# Mutating a helical minibinder against ribosome-binding factor A

The target is ribosome-binding factor A from Chloroflexota, a bacterial protein that helps the small ribosomal subunit mature. All structures here are computed, and every statement about binding is a prediction from a modeled interface, not a measurement.

Target sequence: MSKIRQERTAEQIQFILSELFLREVSDPRLIGITVTQVLIDRELQHANIYVNALGDEEREEEVMAGLASATGFLRGQIAQRLDLRSAPVVRFHWDPRLRYAEEVNDLLDSLEIPPATDDAPPADVVDAAGE

Starting design: SALEEALRLIRILRRAGNNALAGAKQTLANPNATDEDREIARRVRRRARRKQRQYGRYGLENPESEEARRELEEALRRMRESPEDMREILRKLR

Here is the predicted structure of the unmutated complex.
């Protein structure tokens, strides 16, 4: 199975799921989630789906429970829209990268807003003797 | 490269914010939504709007623009010049 087919199939799954989460899924636990990455094996039998809720780590548990409840429906929709004889086994994962992006953004906010001055790097306590 | 990875994360965050806003607005416009559904949607909307303000502050509303690339490059450069802040970030990430 070519790498191009793997990548194309993963992109199609990501598109299908994004549309389903926006327009078809009514579970309130899944409001505002995003599919951030899809990885599928060479034989198109196992799809690993990464999701997040805009970095809201407090929602992880409820989102993952909602996805577990919806897995059968989502798997069927993937198979139907891709015209696959057998749907891939679907596993959902919480994408940790959005938490990292949040922390980077918070750091930028703490450094950029107004002091383009010498006090920007205070993590080592400036030597008090250095006045 | 670090710039290309940062742009990928920004594209992910921007798409996530737009999708989250759309989903929240859809729930809030639904007359059959429960009070609990609406509370969740308002929390989602609030978070998404905060992200959009952050992107606007750094000119990242269009992550493909030269302005966005320049701002992101500068932000990454400043982070590398502040290793204490970088150590704190890495500690929180494991």
């Amino acid at each position: 199975m070519s790498k191009i087919r793997q990548e194309r199939t993963a992109e199609q799954i990501q598109f299908i799921l994004s549309e389903l989460f926006l327009r078809e899924v009514s579970d309130p636990r899944l409001i505002g989630i995003t599919v951030t990455q899809v990885l599928i094996d060479r034989e198109l039998q196992h799809a690993n789906i990464y999701v997040n809720a805009l970095g809201d780590e407090e929602r992880e548990e409820e989102v993952m429970a909602g996805l577990a409840s919806a897995t059968g429906f989502l798997r069927g929709q993937i198979a139907q829209r891709l015209d696959l004889r057998s749907a891939p086994v679907v596993r959902f994962h919480w994408d940790p990268r959005l938490r990292y992006a949040e922390e980077v953004n918070d750091l930028l906010d703490s450094l950029e807003i107004p002091p383009a001055t010498d006090d920007a790097p205070p993590a080592d306590v400036v030597d008090a003797a250095g006045e | 490269s670090a710039l290309e990875e940062a742009l990928r994360l920004i594209r992910i965050l921007r798409r996530a914010g737009n999708n989250a806003l759309a989903g929240a607005k859809q729930t809030l416009a639904n007359p059959n939504a429960t009070d609990e559904d609406r509370e969740i949607a308002r929390r989602v909307r609030r978070r998404a709007r905060r992200k959009q303000r952050q992107y606007g502050r750094y000119g990242l509303e269009n992550p493909e623009s030269e302005e966005a690339r320049r701002e992101l490059e500068e932000a990454l450069r400043r982070m590398r010049e502040s290793p204490e802040d970088m150590r704190e970030i890495l500690r929180k990430l494991r």

The starting design has 94 residues in four helices. In helix 1, Leu9, Ile12 and Leu13 lie against the target helix carrying Arg97, Leu98, Tyr100 and Ala101, while Ile12 and Ala16 touch a target strand at Thr36 and Thr34. Helix 2 spans a long stretch of surface: Ile40 and Val44 meet target Ile31, Arg47 grips the target loop at Leu54 and Gly55, and Arg57 and Tyr58 reach target Asp109. Helices 3 and 4 add hydrophobic contacts with target Tyr100, Leu107 and Leu108.

Candidate 1. Predicted affinity following G23F turns out lower than that of the starting design. Binder Gly23, in helix 1, only grazes target Leu22. With phenylalanine there, the complex cannot be modeled reliably, so there are no new contacts to interpret. A ring may simply be too large for a site that held no side chain. Glycine stays.

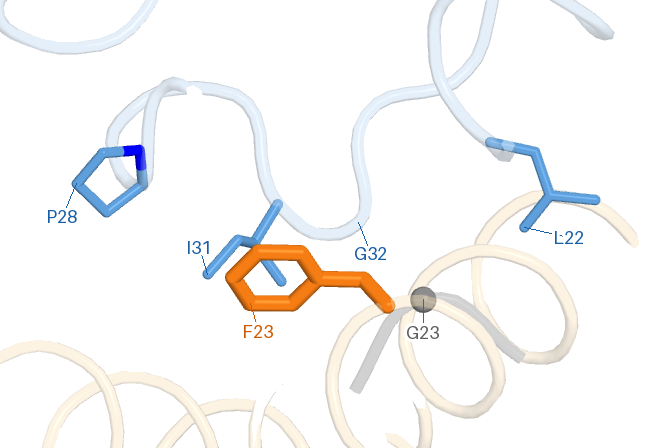
G23F laid onto the earlier design's pose, with the old residue gray, the new side chain orange, and target Leu22, Pro28, Ile31 and Gly32 blue. Here and below, any dashes link polar atoms that lie close in one sampled model; the text counts only contacts that most of the models share.

Candidate 2. Computed affinity after I10T stands above that of the starting design. Neither isoleucine nor the smaller, more polar threonine keeps a contact with the target from this helix 1 position. The binder shifts, and its Leu9 leaves target Tyr100. These contacts do not explain the gain, which is presumably indirect. I10T is carried forward.

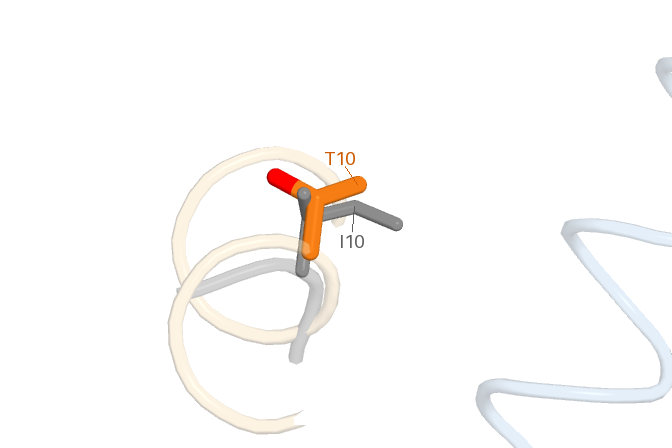
I10T, with the old binder laid onto the new pose and no target residue near enough to draw.

Candidate 3. With the best design so far as the baseline, G56R/K92A sharply lowers predicted affinity. These positions, in helices 2 and 4, hold no lasting target contact before or after. Yet the binder moves, separating its Ile12 from target Leu98 and its Lys51 from target Leu54 and Glu102. That lost packing may account for the drop, but the pair does not reveal which mutation causes it. Both are discarded.

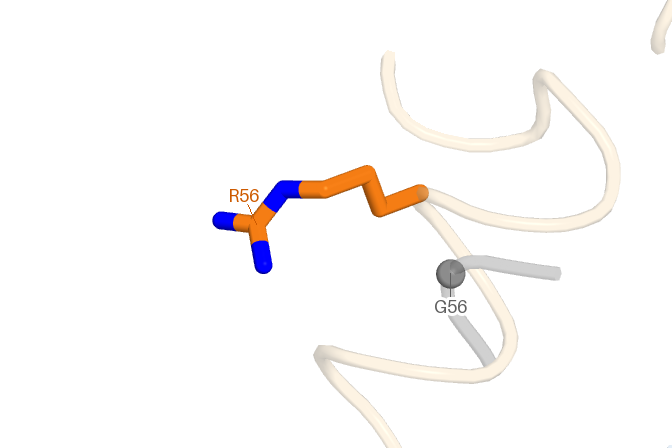
G56R, with no target residue within drawing range.

Candidate 4. Swap in L9I/L76N and the design ends up a weaker binder in the model. Binder position 9, in helix 1, touches target Ala101 with either side chain, while asparagine in helix 3 gives up Leu76's faint contact with target Leu108. The binder resettles, gaining contacts with target Glu103 and Pro115 but losing ones with Leu54, Leu98 and the Leu108 backbone. Both new residues generally favor helices less than leucine does, so either could contribute. Neither is kept.

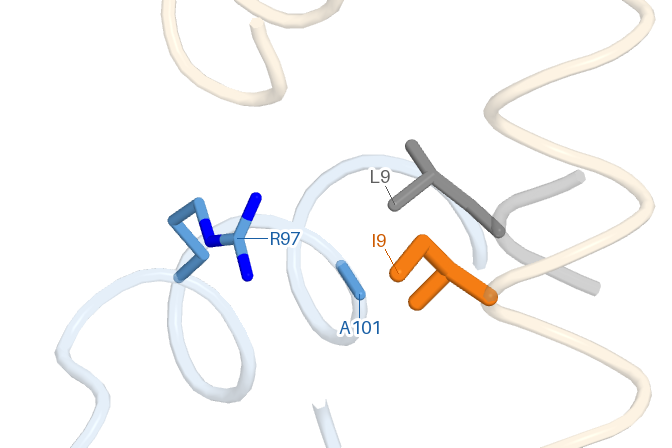
L9I beside target Arg97 and Ala101.

Candidate 5. Modeled affinity following L13R/E71A turns out higher. In helix 1, Arg13 retains leucine's contacts with target Leu98 and Ala101, though not Glu102. Arginine can do this because its charged tip sits on a long hydrocarbon stem. In helix 3, Ala71 brushes target Leu108 and Ile113, where glutamate had no stable partner. The binder also shifts: its Ile12 trades target Leu98 for Arg97, its Leu9 regains target Tyr100, and its Ala20 meets target Leu54, while some packing on target Thr34 and Ile31 goes. The mutations are carried forward together.

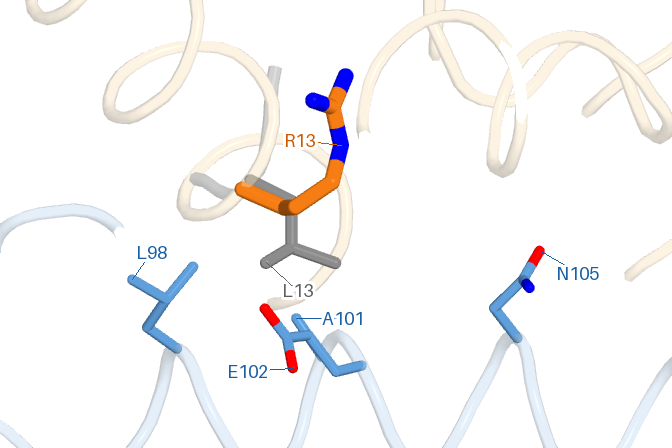
L13R among target Leu98, Ala101, Glu102 and Asn105.

Candidate 6. Predicted affinity after A6L/Q52R stands above that of the best design so far. Binder Ala6 had no consistent target contact, whereas leucine reaches from helix 1 to target Val104. Position 52, in helix 2, stays out of contact. The new hydrophobic pairing is a plausible explanation, although the two mutations are not separated. Both are kept.

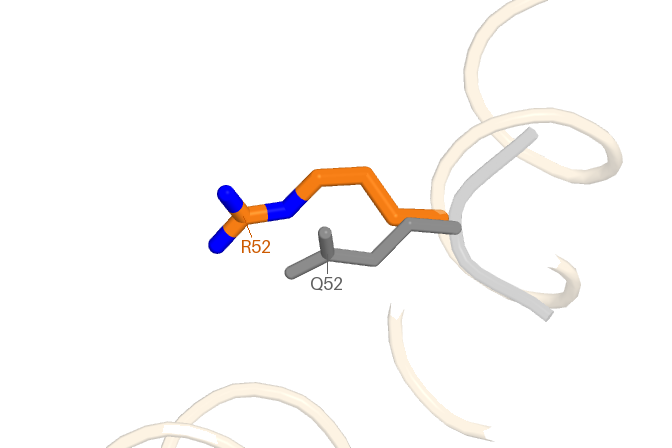
Q52R, with no target residue close enough to show.

Candidate 7. Against the best design so far, A16Q lowers computed affinity. Binder Ala16, in helix 1, nestles against target Leu54 and Leu98. Glutamine instead hydrogen-bonds to target Thr34 and Asn52, and the binder moves. Its Arg13 finds new partners, including a salt bridge to target Asp56, but leaves target Ala101. Binder Ile12 also loses target Arg97, and binder Arg15 loses its hydrogen bond to the target's Val35 backbone. The new polar bonds apparently do not repay the disturbed fit, and alanine stays.

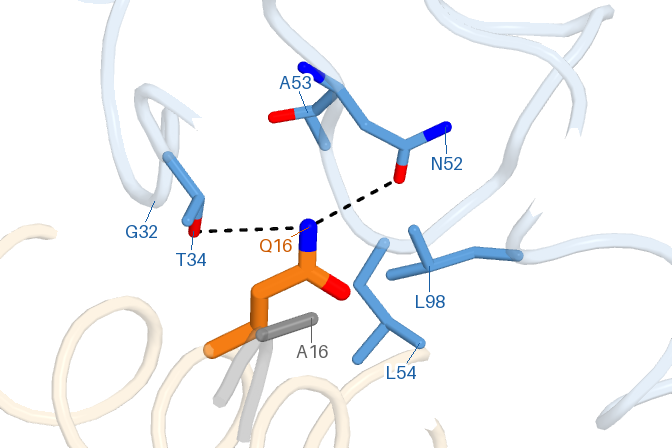
A16Q with target Thr34, Asn52, Ala53, Leu54 and Leu98.

Candidate 8. Swap in E61S/K92A and the design is expected to bind more weakly. Binder position 61 lies in a loop and engages the target with neither side chain, while Ala92 gains a contact with target Tyr100. Elsewhere, binder Tyr55 loses its hydrogen bonds to the backbone of target Ala101 and Glu102, which may outweigh that gain. The pair is dropped.

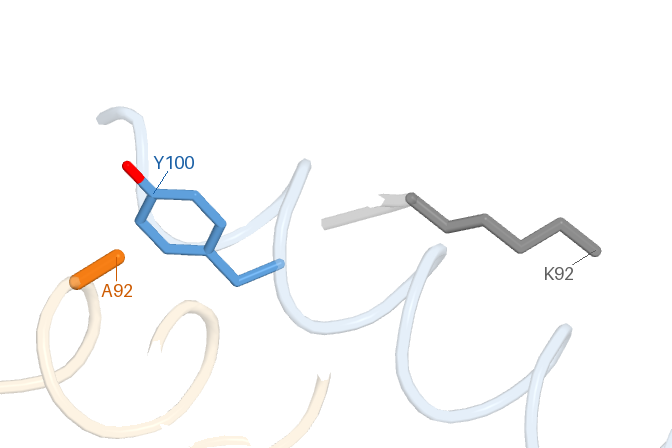
K92A near target Tyr100, with the old binder laid onto the new pose.

Candidate 9. Predicted affinity following R47L turns out much lower. Binder Arg47 stretches from helix 2 across target Leu54 and Gly55, whereas leucine reaches only Leu54. Binder Arg13 also leaves target Ala101, though binder Asp37 picks up target Pro28. Arginine's length probably suits this loop, and its charge may complement nearby target Asp56. Arginine is retained.

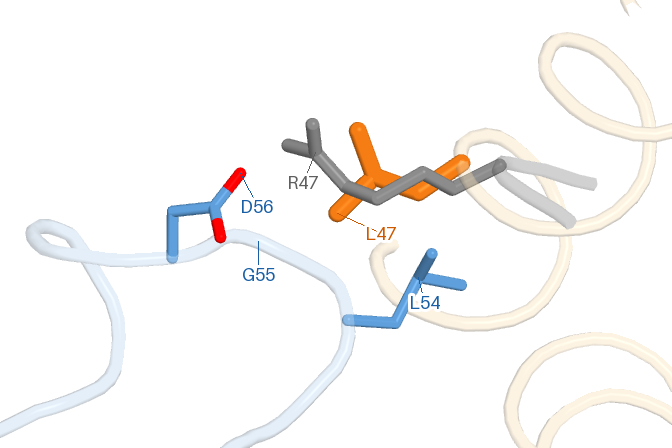
R47L beside target Leu54, Gly55 and Asp56.

Candidate 10. Modeled affinity after G17I stands far below that of the best design so far. Binder Gly17, in helix 1, just skims target Leu54. Isoleucine packs against that leucine, as binder Lys51 now does too. However, binder Tyr55 loses its hydrogen bonds to the target backbone, and binder Leu60 parts from target Leu108. The branched side chain may act as a wedge, making a local contact at the expense of distant ones. It is not kept.

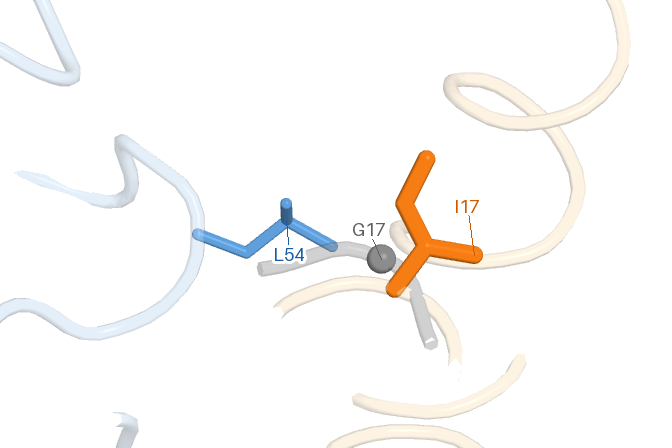
G17I next to target Leu54.

Candidate 11. Relative to the best design so far, A16Q/L90V lowers predicted affinity. Binder Gln16 again exchanges packing on target Leu54 and Leu98 for hydrogen bonds to Thr34 and Asn52, and helix 1 loses contacts with target Arg97, Tyr100 and Ala101. Position 90, in helix 4, has no persistent target contact either way. The resemblance to candidate 7 suggests that glutamine is enough to explain the loss. Neither mutation is adopted.

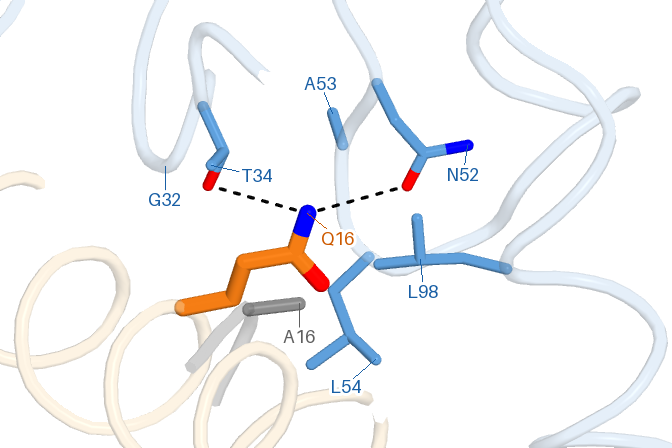
A16Q amid target Gly32, Thr34, Asn52, Leu54 and Leu98.

Candidate 12. Swap in R13L, restoring the original residue, and the design ends up a far weaker binder by prediction. Both side chains touch target Leu98 and Ala101, so the difference seems to lie in how the whole helix sits. With leucine, binder Ile12 and Ala16 return to target Thr36 and Thr34, giving up Arg97 and Leu54. Binder Leu9 leaves target Tyr100, and binder Arg8 again approaches the like-charged target Arg97. This reversal isolates Arg13 as valuable in the current design, and it stays.

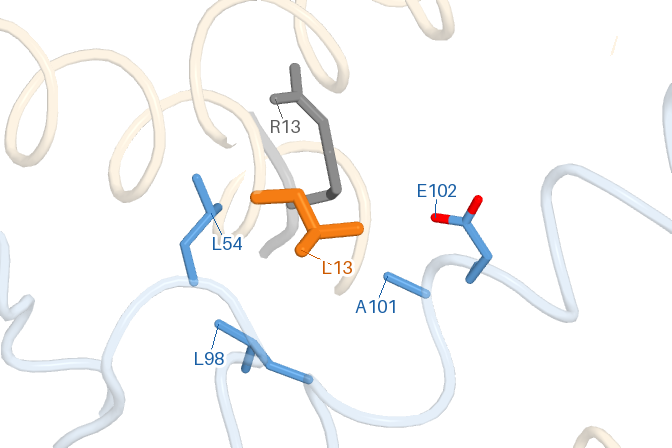
R13L with target Leu54, Leu98, Ala101 and Glu102.

Candidate 13. Computed affinity following K92A turns out essentially unchanged. Alanine lightly touches target Tyr100, which lysine did not, and binder Leu6 slips off target Val104 at little apparent cost. The loss in candidate 8 therefore probably comes from E61S or from the combination. With no clear gain, K92A is left out.

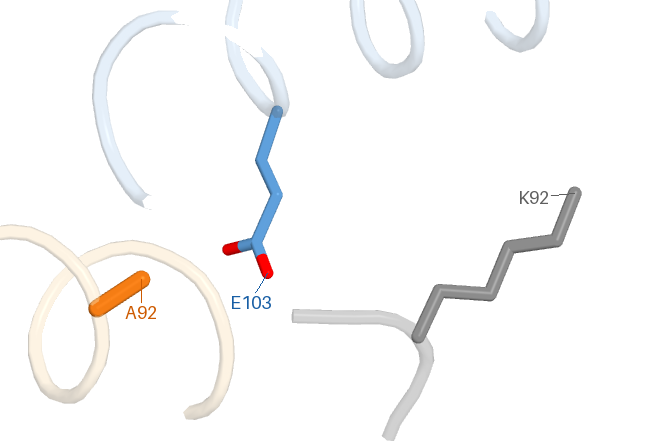
K92A near target Glu103, with the old binder laid onto the new pose.

Candidate 14. Expected affinity after A16Q/G56R stands below that of the best design so far. Binder Arg56 finds no regular target partner. Binder Gln16 bonds to target Thr34 and Asn52 as before, and helix 1 again sheds contacts with target Val35, Arg97 and Ala101. The result resembles A16Q alone, leaving the effect of G56R unresolved. Both are set aside.

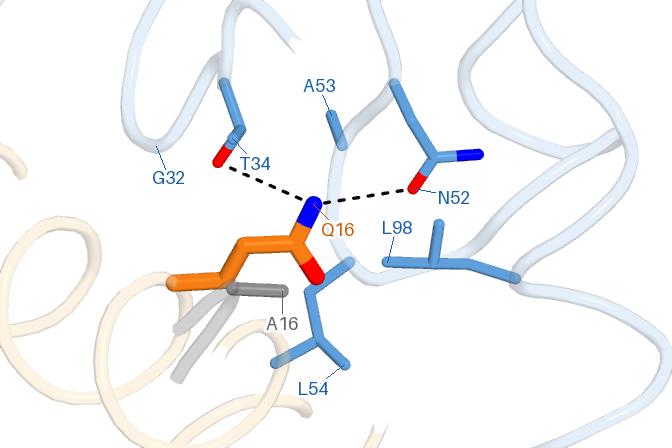
A16Q shown with target Thr34, Asn52, Leu54 and Leu98.

Candidate 15. With the best design so far as the baseline, A16Q/R47L lowers modeled affinity. Binder Gln16 bonds to target Thr34, Asn52 and the Gly32 backbone, and this time keeps contact with target Leu54. Binder Leu47 misses target Gly55, and helix 1 loses packing on target Arg97, Tyr100 and Ala101. The drop is milder than for R47L alone, so the penalties do not simply add, perhaps because the shifted binder relies less on its Arg47. The pair is rejected.

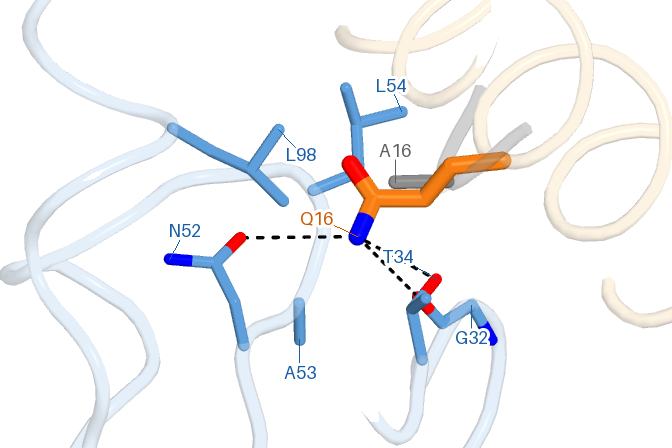
A16Q near target Gly32, Thr34, Asn52 and Leu54, with the old binder laid onto the new pose.

Candidate 16. Swap in I89Y and the design is predicted to bind about as well as the best design so far. From helix 4, either side chain rests on target Leu107, while binder Leu6 loses target Val104. The site seems to have room for a ring without rewarding it, so isoleucine remains.

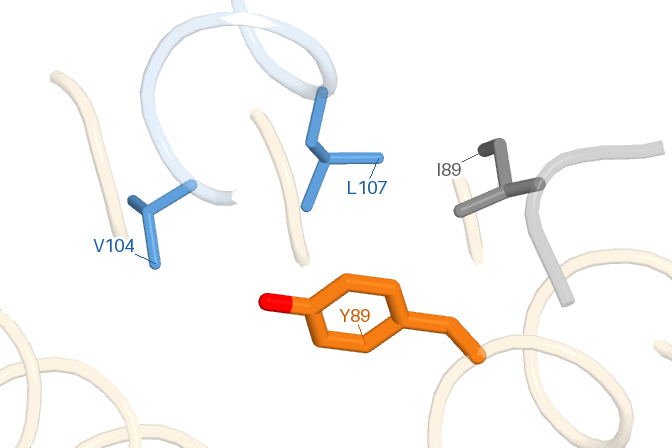
I89Y with target Val104 and Leu107, the old binder laid onto the new pose.

Candidate 17. Predicted affinity following G23I turns out much lower. Binder Gly23 lies just within reach of target Leu22, Ile31 and Gly32, and isoleucine presses against them all. Some contacts of the starting design return, but binder Ala16 loses target Leu54 and Leu98, and binder Arg15 loses the target's Val35 backbone. Together with G23F, this suggests that bulk here keeps helix 1 from seating well. Glycine stays.

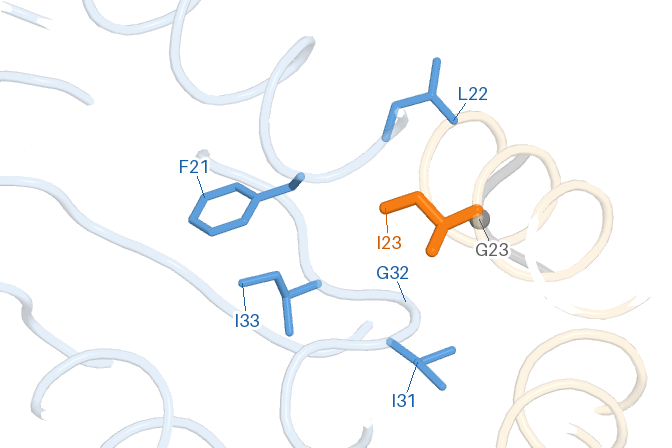
G23I among target Phe21, Leu22, Ile31, Gly32 and Ile33.

The best design overall is candidate 6, which carries A6L/I10T/L13R/Q52R/E71A. It is predicted to bind far better than the starting design, and its interface is modeled with confidence.

Final design: SALEELLRLTRIRRRAGNNALAGAKQTLANPNATDEDREIARRVRRRARRKRRQYGRYGLENPESEEARRALEEALRRMRESPEDMREILRKLR

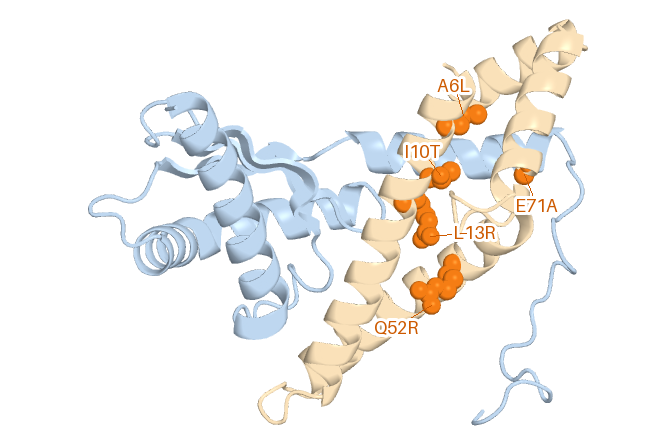
The final complex, with the target pale blue, the binder pale orange and the side chains that differ from the start as orange spheres.

Against this target, the predictions favor a binder whose first helix fits closely against target Leu54 and the helical surface from Arg97 to Val104. Binder Leu6, Leu9 and Ile12 supply hydrophobic packing there. The clearest support is for arginine at binder positions 13 and 47, one lying on target Leu98 and Ala101 and the other on target Leu54 and Gly55. Leucine is a poor substitute at either.

Farther along, the modeled interface uses binder Tyr55 to hydrogen-bond to the target backbone, binder Arg57 and Tyr58 to engage target Asp109, and binder Met79 and Ile89 to cover target Leu107. Of these, only position 89 is varied, and it accepts tyrosine.

The predictions also favor keeping binder Ala16, Gly17 and Gly23 small. Avoid enlarging them merely to gain a hydrogen bond or a hydrophobic contact: every larger side chain tried there lowers predicted affinity, apparently by disturbing the fit of the rest of the interface.